# A nanobody against an RsaL-like helix-turn-helix protein

The covered surface of the target, an RsaL-like HTH domain-containing protein from Chromobacteriaceae, runs from its N-terminal loop along a helix and onto a neighbouring patch of leucine and tyrosine. The binder is a nanobody (VHH) that meets it with all three CDR loops and part of its framework.

Target sequence: MKQTKLDPRVLRKQLGLNQTDFWGRIGITQSGGCRYESGRPMPKPVRAVLGVVYLGEKIEPYEDLREAA

Starting binder: QVQLQESGGGLVQAGGSLRLSCAASGNTSNIATMGWYRQAPGKERELVASILKIGTAFYADSVKGRFTISRDNAKNTVYLQMNSLKPEDTAVYYCAALKYYSTGGDIYLSSDNNYWGQGTQVTVSS

Predicted starting complex, target first:
Amino acid sequence: MKQTKLDPRVLRKQLGLNQTDFWGRIGITQSGGCRYESGRPMPKPVRAVLGVVYLGEKIEPYEDLREAA
Amino acid sequence: QVQLQESGGGLVQAGGSLRLSCAASGNTSNIATMGWYRQAPGKERELVASILKIGTAFYADSVKGRFTISRDNAKNTVYLQMNSLKPEDTAVYYCAALKYYSTGGDIYLSSDNNYWGQGTQVTVSS
Repeated sequence: MKQTKLDPRVLRKQLGLNQTDFWGRIGITQSGGCRYESGRPMPKPVRAVLGVVYLGEKIEPYEDLREAA
Repeated sequence: QVQLQESGGGLVQAGGSLRLSCAASGNTSNIATMGWYRQAPGKERELVASILKIGTAFYADSVKGRFTISRDNAKNTVYLQMNSLKPEDTAVYYCAALKYYSTGGDIYLSSDNNYWGQGTQVTVSS
């Protein structure tokens, strides 16, 4: 079974937080958070901050060795 | 797979205290949040308290100042200290845990990662 990428609505509801409080904790407006909960893809920095603030993850150095065009 | 086992429920007089425990076993890596929910007869299940891996706690307004949630990450156990109990606190209390998975630089978390205990009865007599 394929795991679903981070669903912020699930996390928020399990903590009992409204959108304003949950998203505001990481500097995102209620309306911006509502869009993410409605399916707007979260950029990697947003996912990383959620991981740090709510999951206790550490920010690892990111090495991107993409070939420049 | 995570199994949750609640303990500590029972009958107590109004104004009394109880301490609930919930131990997680099985694959206990990456438990993001743990929490307590309750359901009284004829009512919907409601969140009582939740706690992050990093120790930050959140409470329903109805229990603020009376209940304290805590978490021992080494034992994968969450506790709910319930003080100044009222008859309105009578309910089945359920432990919940939300897991996540971190692989390939991505985080995976959905409703499929919710785990629930069997519940423990708390009865507060007047």

Residues are numbered sequentially along each chain, not by an antibody scheme. No binding measurements enter this account, and every structure and outcome is computed. Each round makes one or more swaps in the current lead, initially the starting binder.

## CDR3 and the target's N-terminal loop

Round 1 makes Y100M and Y108F in CDR3. Binder Y100 packs on target L55 and E57 and hydrogen bonds to E57, while binder Y108 lies along target Q3, T4 and K5. The predicted interface is likely worse than the current lead's, and both swaps are dropped. M100 keeps only target L55, F108 loses target K5, and the binder's Y101 and N113 let go of target Q3. Methionine cannot replace the tyrosine's hydrogen bond, which may be part of the cost.

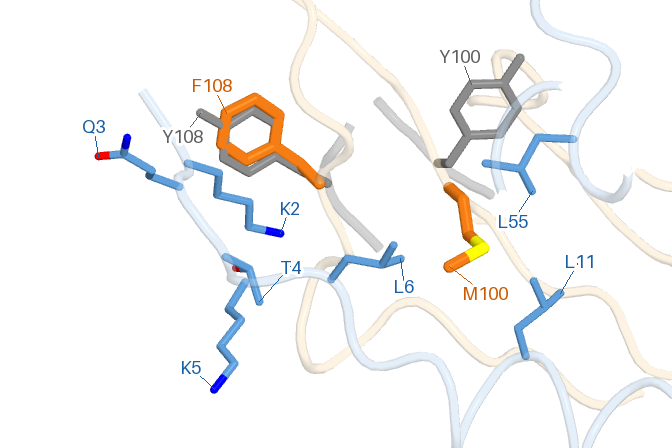
Y108F and Y100M near target Q3, T4, K5 and L55, with old side chains in gray, new ones in orange and target residues in blue. Each close-up shows one of several predicted models, with close polar atoms joined by dashes; the description keeps to bonds found in a majority of the models.

Round 2 tries S110Y and N113Q. Binder S110 rests on target T4, and binder N113 hydrogen bonds to target Q3. With these swaps, the binder is expected to bind less tightly, so the lead stands. Y110 reaches target M1, and Q113 finds no lasting partner. Binder S111 gains a backbone bond to target K2, but binder Y37 loses its bond to the side chain of target Q14. The larger residues may rearrange the loop at the expense of existing contacts.

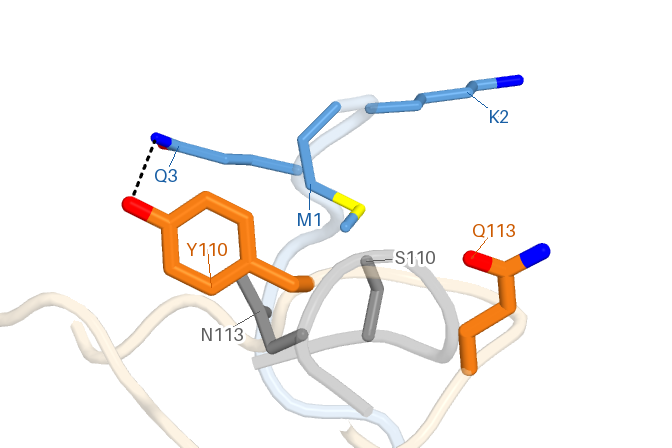
S110Y and N113Q beside target M1, K2 and Q3, with the old binder laid onto the new pose.

## CDR2, CDR3 and the target's leucines

Round 3 combines F58N, L109W and S110A. In CDR2, F58 covers target L15, L17 and R25. Binder L109 packs on target L6, V10 and L11 and makes backbone bonds with T4 and D7, next to S110 on target T4. By the model's reckoning, the variant is a far weaker binder, and it is discarded. It cannot be placed reliably on the target. Losing an aromatic ring at one hydrophobic site and crowding another are both plausible causes.

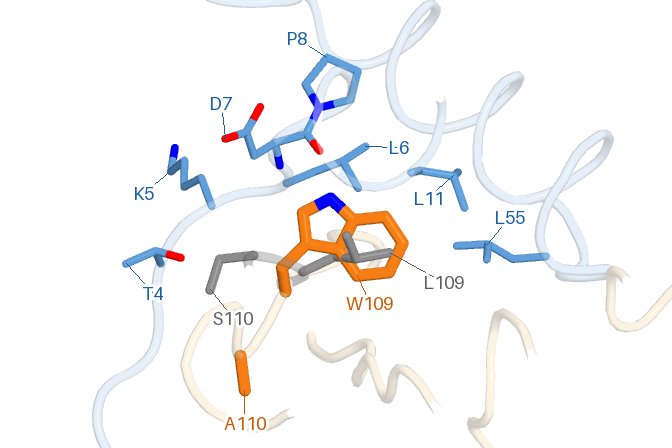
L109W and S110A near target T4, L6, D7 and L11.

Round 4 introduces L52I, F58Y and S110T. Binder L52 touches target L15 and Y54, F58 sits on target L15, L17 and R25, and S110 meets target T4. In this variant, the predicted interaction is weakened, and the lead is unchanged. The swaps are chemically conservative, yet the pose is uncertain, so no contacts explain the result.

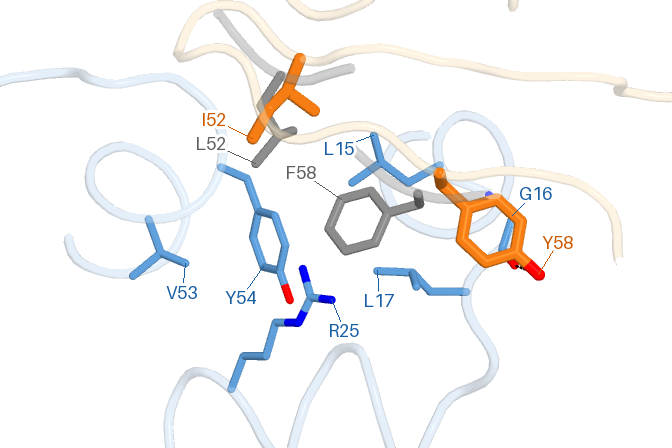
F58Y and L52I near target L15, L17, R25 and Y54.

Round 5 makes S102K, L109M and S110G. Binder S102 only grazes target E57, L109 lies against target L6, V10 and L11, and S110 against target T4. The modelled interface is likely better than the current lead's, and all three swaps carry forward. K102 forms a salt bridge with target E57. M109 keeps the backbone bonds and trades target V10 for L55, while G110 makes only light contact. Binder K53 gains a bond to the backbone of target L55, and N113 loses its bond to target Q3. Charge pairing and a more flexible fit may both help, though their shares are unknown.

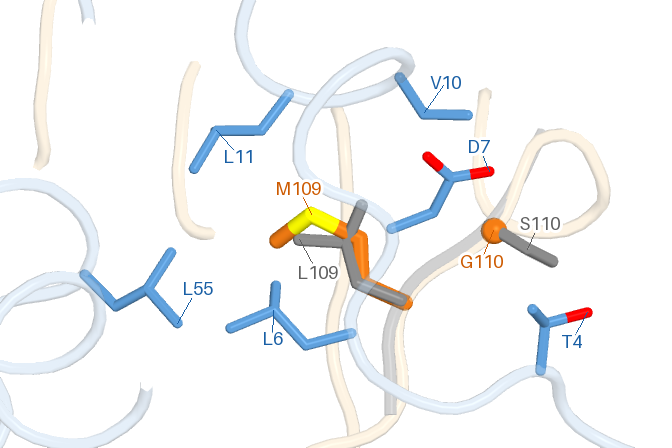
L109M and S110G among target T4, L6, D7, V10, L11 and L55.

Round 6 tests A32V in CDR1 and A97N in CDR3. Binder A32 brushes target Y54 and L55, and A97 brushes target Q14. With the pair, the binder is expected to bind far less tightly, and neither is kept. V32 packs on target L55, but N97 holds no contact and the pose shifts. The binder's Y37 and K53 lose hydrogen bonds, and its L98 leaves target V10. One or both alanines may sit where there is little spare room.

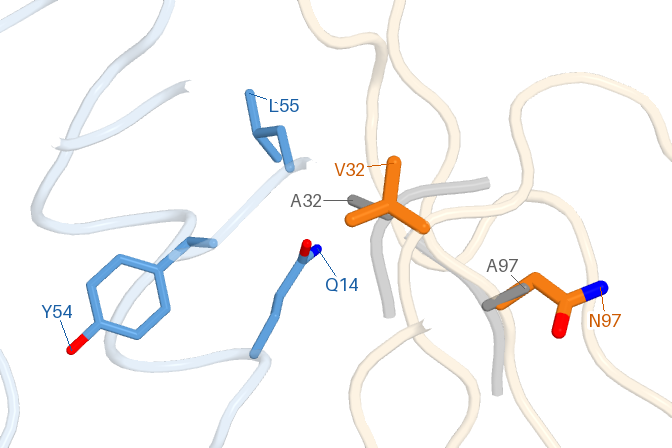
A32V and A97N near target Q14, Y54 and L55.

Round 7 pairs F58W with M109L, a return to leucine. Binder F58 spans target L15, L17 and R25, and M109 touches target L6, L11 and L55. The model reckons this a weaker binder than the current lead, which stays. L109 regains target V10 and gives up L55. W58 keeps target L15 and bonds to the backbone of G16, but leaves L17 and R25. The binder's Y37 and S50 lose backbone partners, although S50 finds another. The larger ring may disturb this area, but the reversion could also contribute.

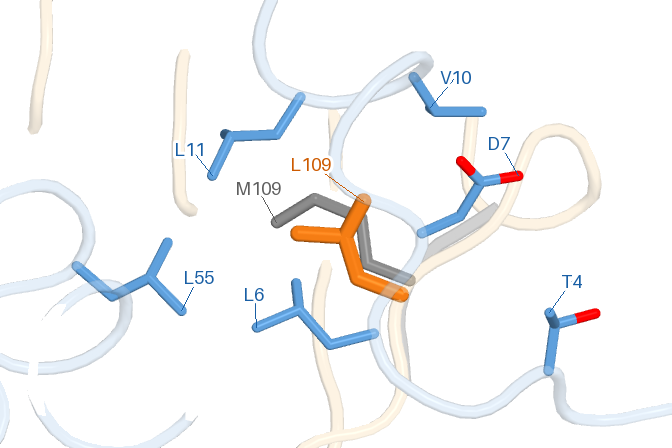
M109L among target L6, V10, L11 and L55.

Round 8 makes G110A alone, at a binder glycine that skims target T4, D7 and V10. The computed interaction is weakened, so glycine remains. A110 has no stable contact. Binder M109 gains some packing, but the binder's Y37 and K53 lose hydrogen bonds and its L47 leaves target G16. Since only a methyl group is added, the loop probably benefits from glycine's small size or backbone freedom.

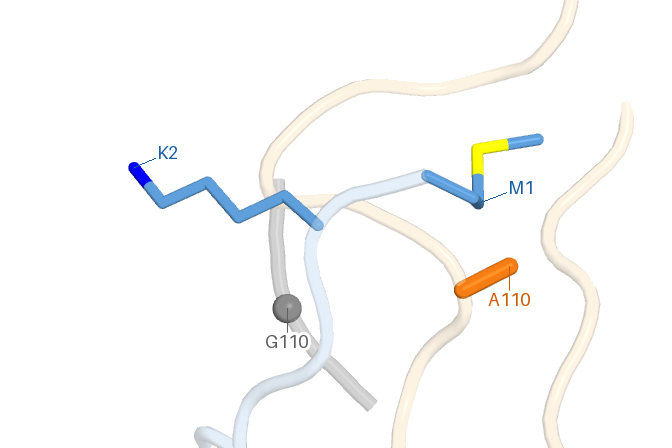
G110A with target M1 and K2, the old binder laid onto the new pose.

## The surface around target L15, Y54 and L55

Round 9 brings together T33F, L52Y and Y100F. Binder T33 and L52 both touch target L15, L52 also meets Y54, and binder Y100 contacts target L55 and E57. The predicted interface is likely far worse than the current lead's, and the set is dropped. No dependable pose emerges. Two new rings may crowd target L15, and F100 lacks a hydroxyl to bond with target E57, but neither explanation can be checked.

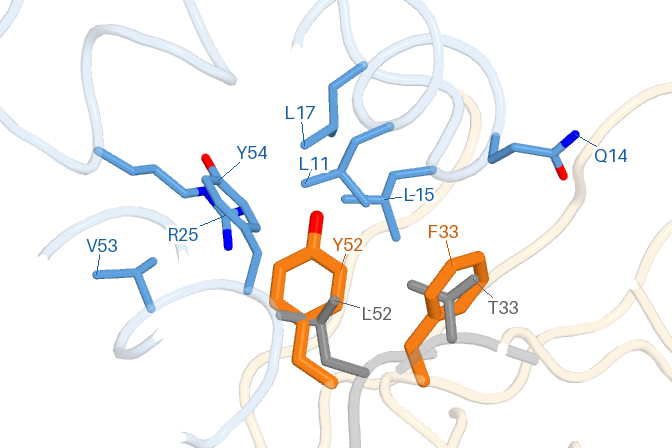
L52Y and T33F near target Q14, L15 and Y54.

Round 10 tries L52M and K53Y in CDR2. Binder L52 bridges target L15 and Y54, and K53 hydrogen bonds to the backbone of target L55. With these swaps, binding is expected to be far weaker, and the lead holds. The model again settles on no trustworthy placement. Tyrosine may be unable to reproduce the lysine's bond, though the methionine could equally be responsible.

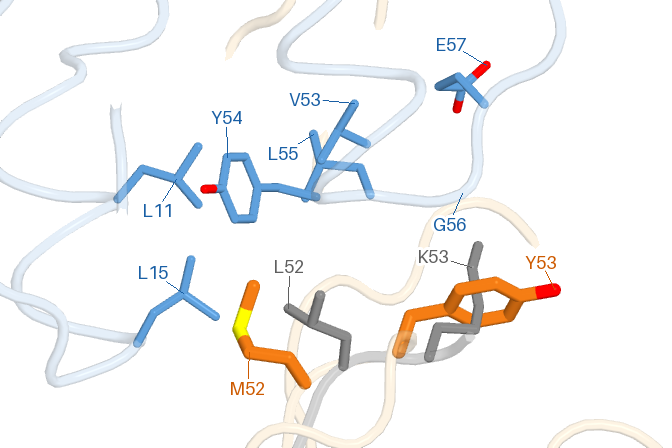
L52M and K53Y near target L15, Y54 and L55.

## The flanks of CDR3

Round 11 makes Y101T and D112E. Binder Y101 packs on target Q3, while D112 has no regular partner. By the model's reckoning, the variant is a stronger binder, and it becomes the current lead. T101 hardly reaches target Q3, but E112 hydrogen bonds to both the backbone and the side chain of target T4. Glutamate's extra methylene probably supplies the reach, although the two swaps are not tested separately.

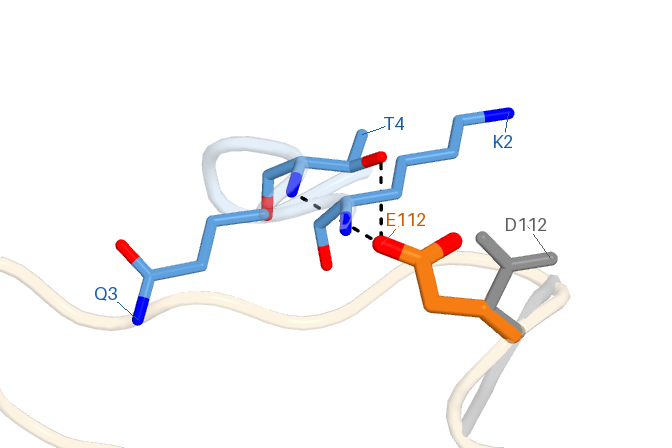
D112E beside target K2, Q3 and T4.

Round 12 makes the single swap N114I. Binder N114 packs on target Q14 and hydrogen bonds to it. In this variant, the predicted interaction is strengthened, and the swap is retained. I114 gives up the bond but packs on target V10 as well as Q14. Covering the nonpolar valine appears to be worth more than a polar contact that water could also supply.

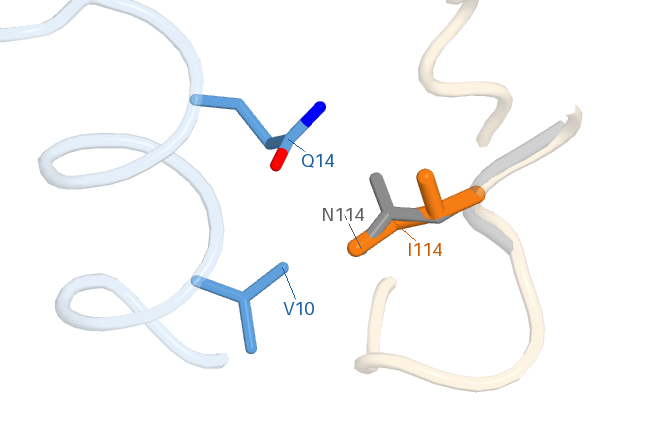
N114I against target V10 and Q14.

## The patch around target L55 and the N-terminal loop

Round 13 combines L52F, I54W and Y108F. Binder L52 packs on target L15 and Y54, I54 lightly meets target V53 and G56, and Y108 follows target Q3 to K5. The modelled interface is likely far worse than the current lead's, and none is adopted. Both phenylalanines keep the old partners, and W54 spreads over target V53 to G56. Binder D106 gains a salt bridge with target K5, while binder L47 leaves target G16. These contacts do not explain so large a decline.

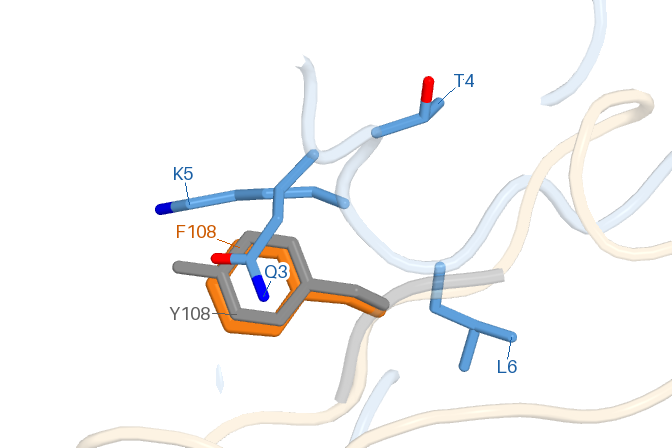
Y108F alongside target Q3, T4, K5 and L6.

Round 14 tests A96M, I107M and M109E. Binder A96 is in faint contact with target Q14. Binder I107 packs on target L6 and L55 and pairs backbones with L6, while M109 covers target L6, L11 and L55. The binder is expected to bind far less tightly, so the lead is kept. The pose shifts: M107 moves to target Q3 through K5, E109 only brushes target K2, and M96 still scarcely meets target Q14. Both 107 and 109 lose their backbone bonds. A charge placed among leucines is a likely cause, though it is not isolated.

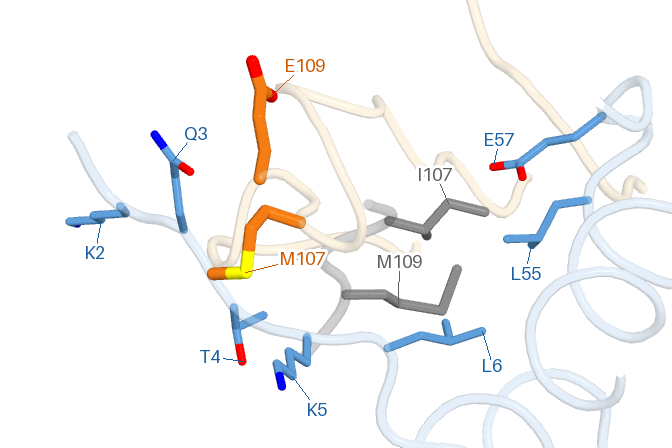
I107M and M109E near target K2 to L6 and L55.

Round 15 makes I54L, at a CDR2 residue just within reach of target V53 and G56. The model rates the variant about as good a binder as the current lead, which keeps its isoleucine. L54 packs on target G56. This peripheral position seems to accept either isomer.

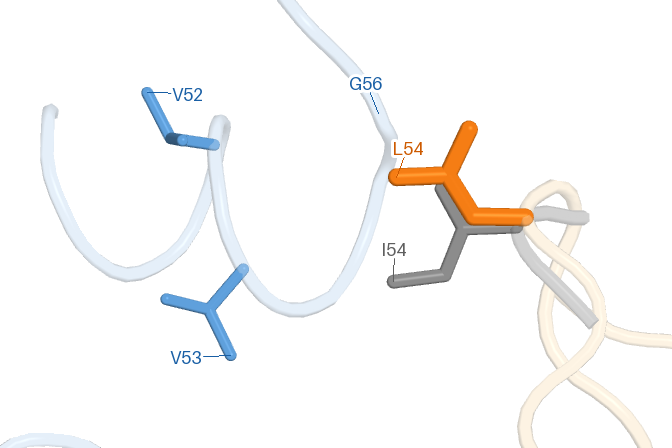
I54L near target V52, V53 and G56.

Round 16 introduces Y100T, G110F and S111Y. Binder Y100 holds target L55 and E57, G110 passes close to target T4, D7 and V10, and S111 grazes target V10. The computed interaction is weakened, and the swaps are set aside. In a shifted pose, T100 keeps only target L55 and Y111 lies along target Q3 to K5. F110 packs on target L6, G51, L55 and E57, taking over the backbone bond to L6 from binder I107. The loop appears to slip out of register, and its new packing evidently does not compensate.

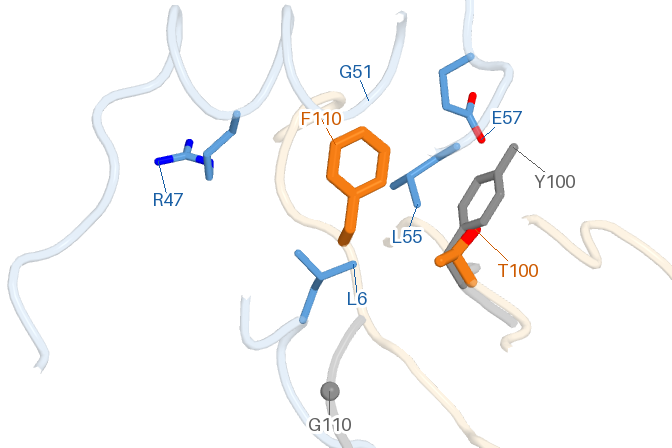
G110F and Y100T near target L6, G51, L55 and E57, with the old binder laid onto the new pose.

## The resulting complex

The best design is the lead from round 12, carrying Y101T, S102K, L109M, S110G, D112E and N114I. It is predicted to bind far better than the starting binder, with a confidently modelled interface.

Final binder: QVQLQESGGGLVQAGGSLRLSCAASGNTSNIATMGWYRQAPGKERELVASILKIGTAFYADSVKGRFTISRDNAKNTVYLQMNSLKPEDTAVYYCAALKYTKTGGDIYMGSENIYWGQGTQVTVSS

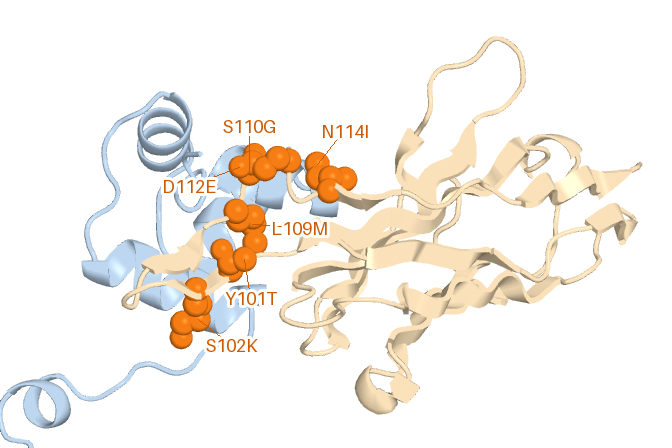
The whole final complex, with the target in pale blue, the binder in pale orange and the side chains that differ from the start as orange spheres.

## What the target wants from a binder

The predictions favor nonpolar side chains over target L6, V10, L11 and L55, supplied by the binder's L98, I107, M109 and I114. Binder positions 107 and 109 also pair backbones with the target's N-terminal loop, beside Y108. Around target L15, they favor keeping the binder's T33, L47, S50, L52 and F58.

The favored polar contacts are binder Y100 and K102 with target E57, E112 with target T4, Y37 with target Q14 and K53 with the backbone of target L55. Single swaps give the clearest evidence: isoleucine over asparagine at binder position 114, glycine over alanine at 110, and little preference between isoleucine and leucine at 54.

The predictions argue against a charge or bulky ring at binder position 109, larger residues at 32 and 97, and replacing the binder's L52, F58 or Y100. Those warnings come from combined swaps, so each is tentative. Added bulk often makes new contacts here without improving predicted binding.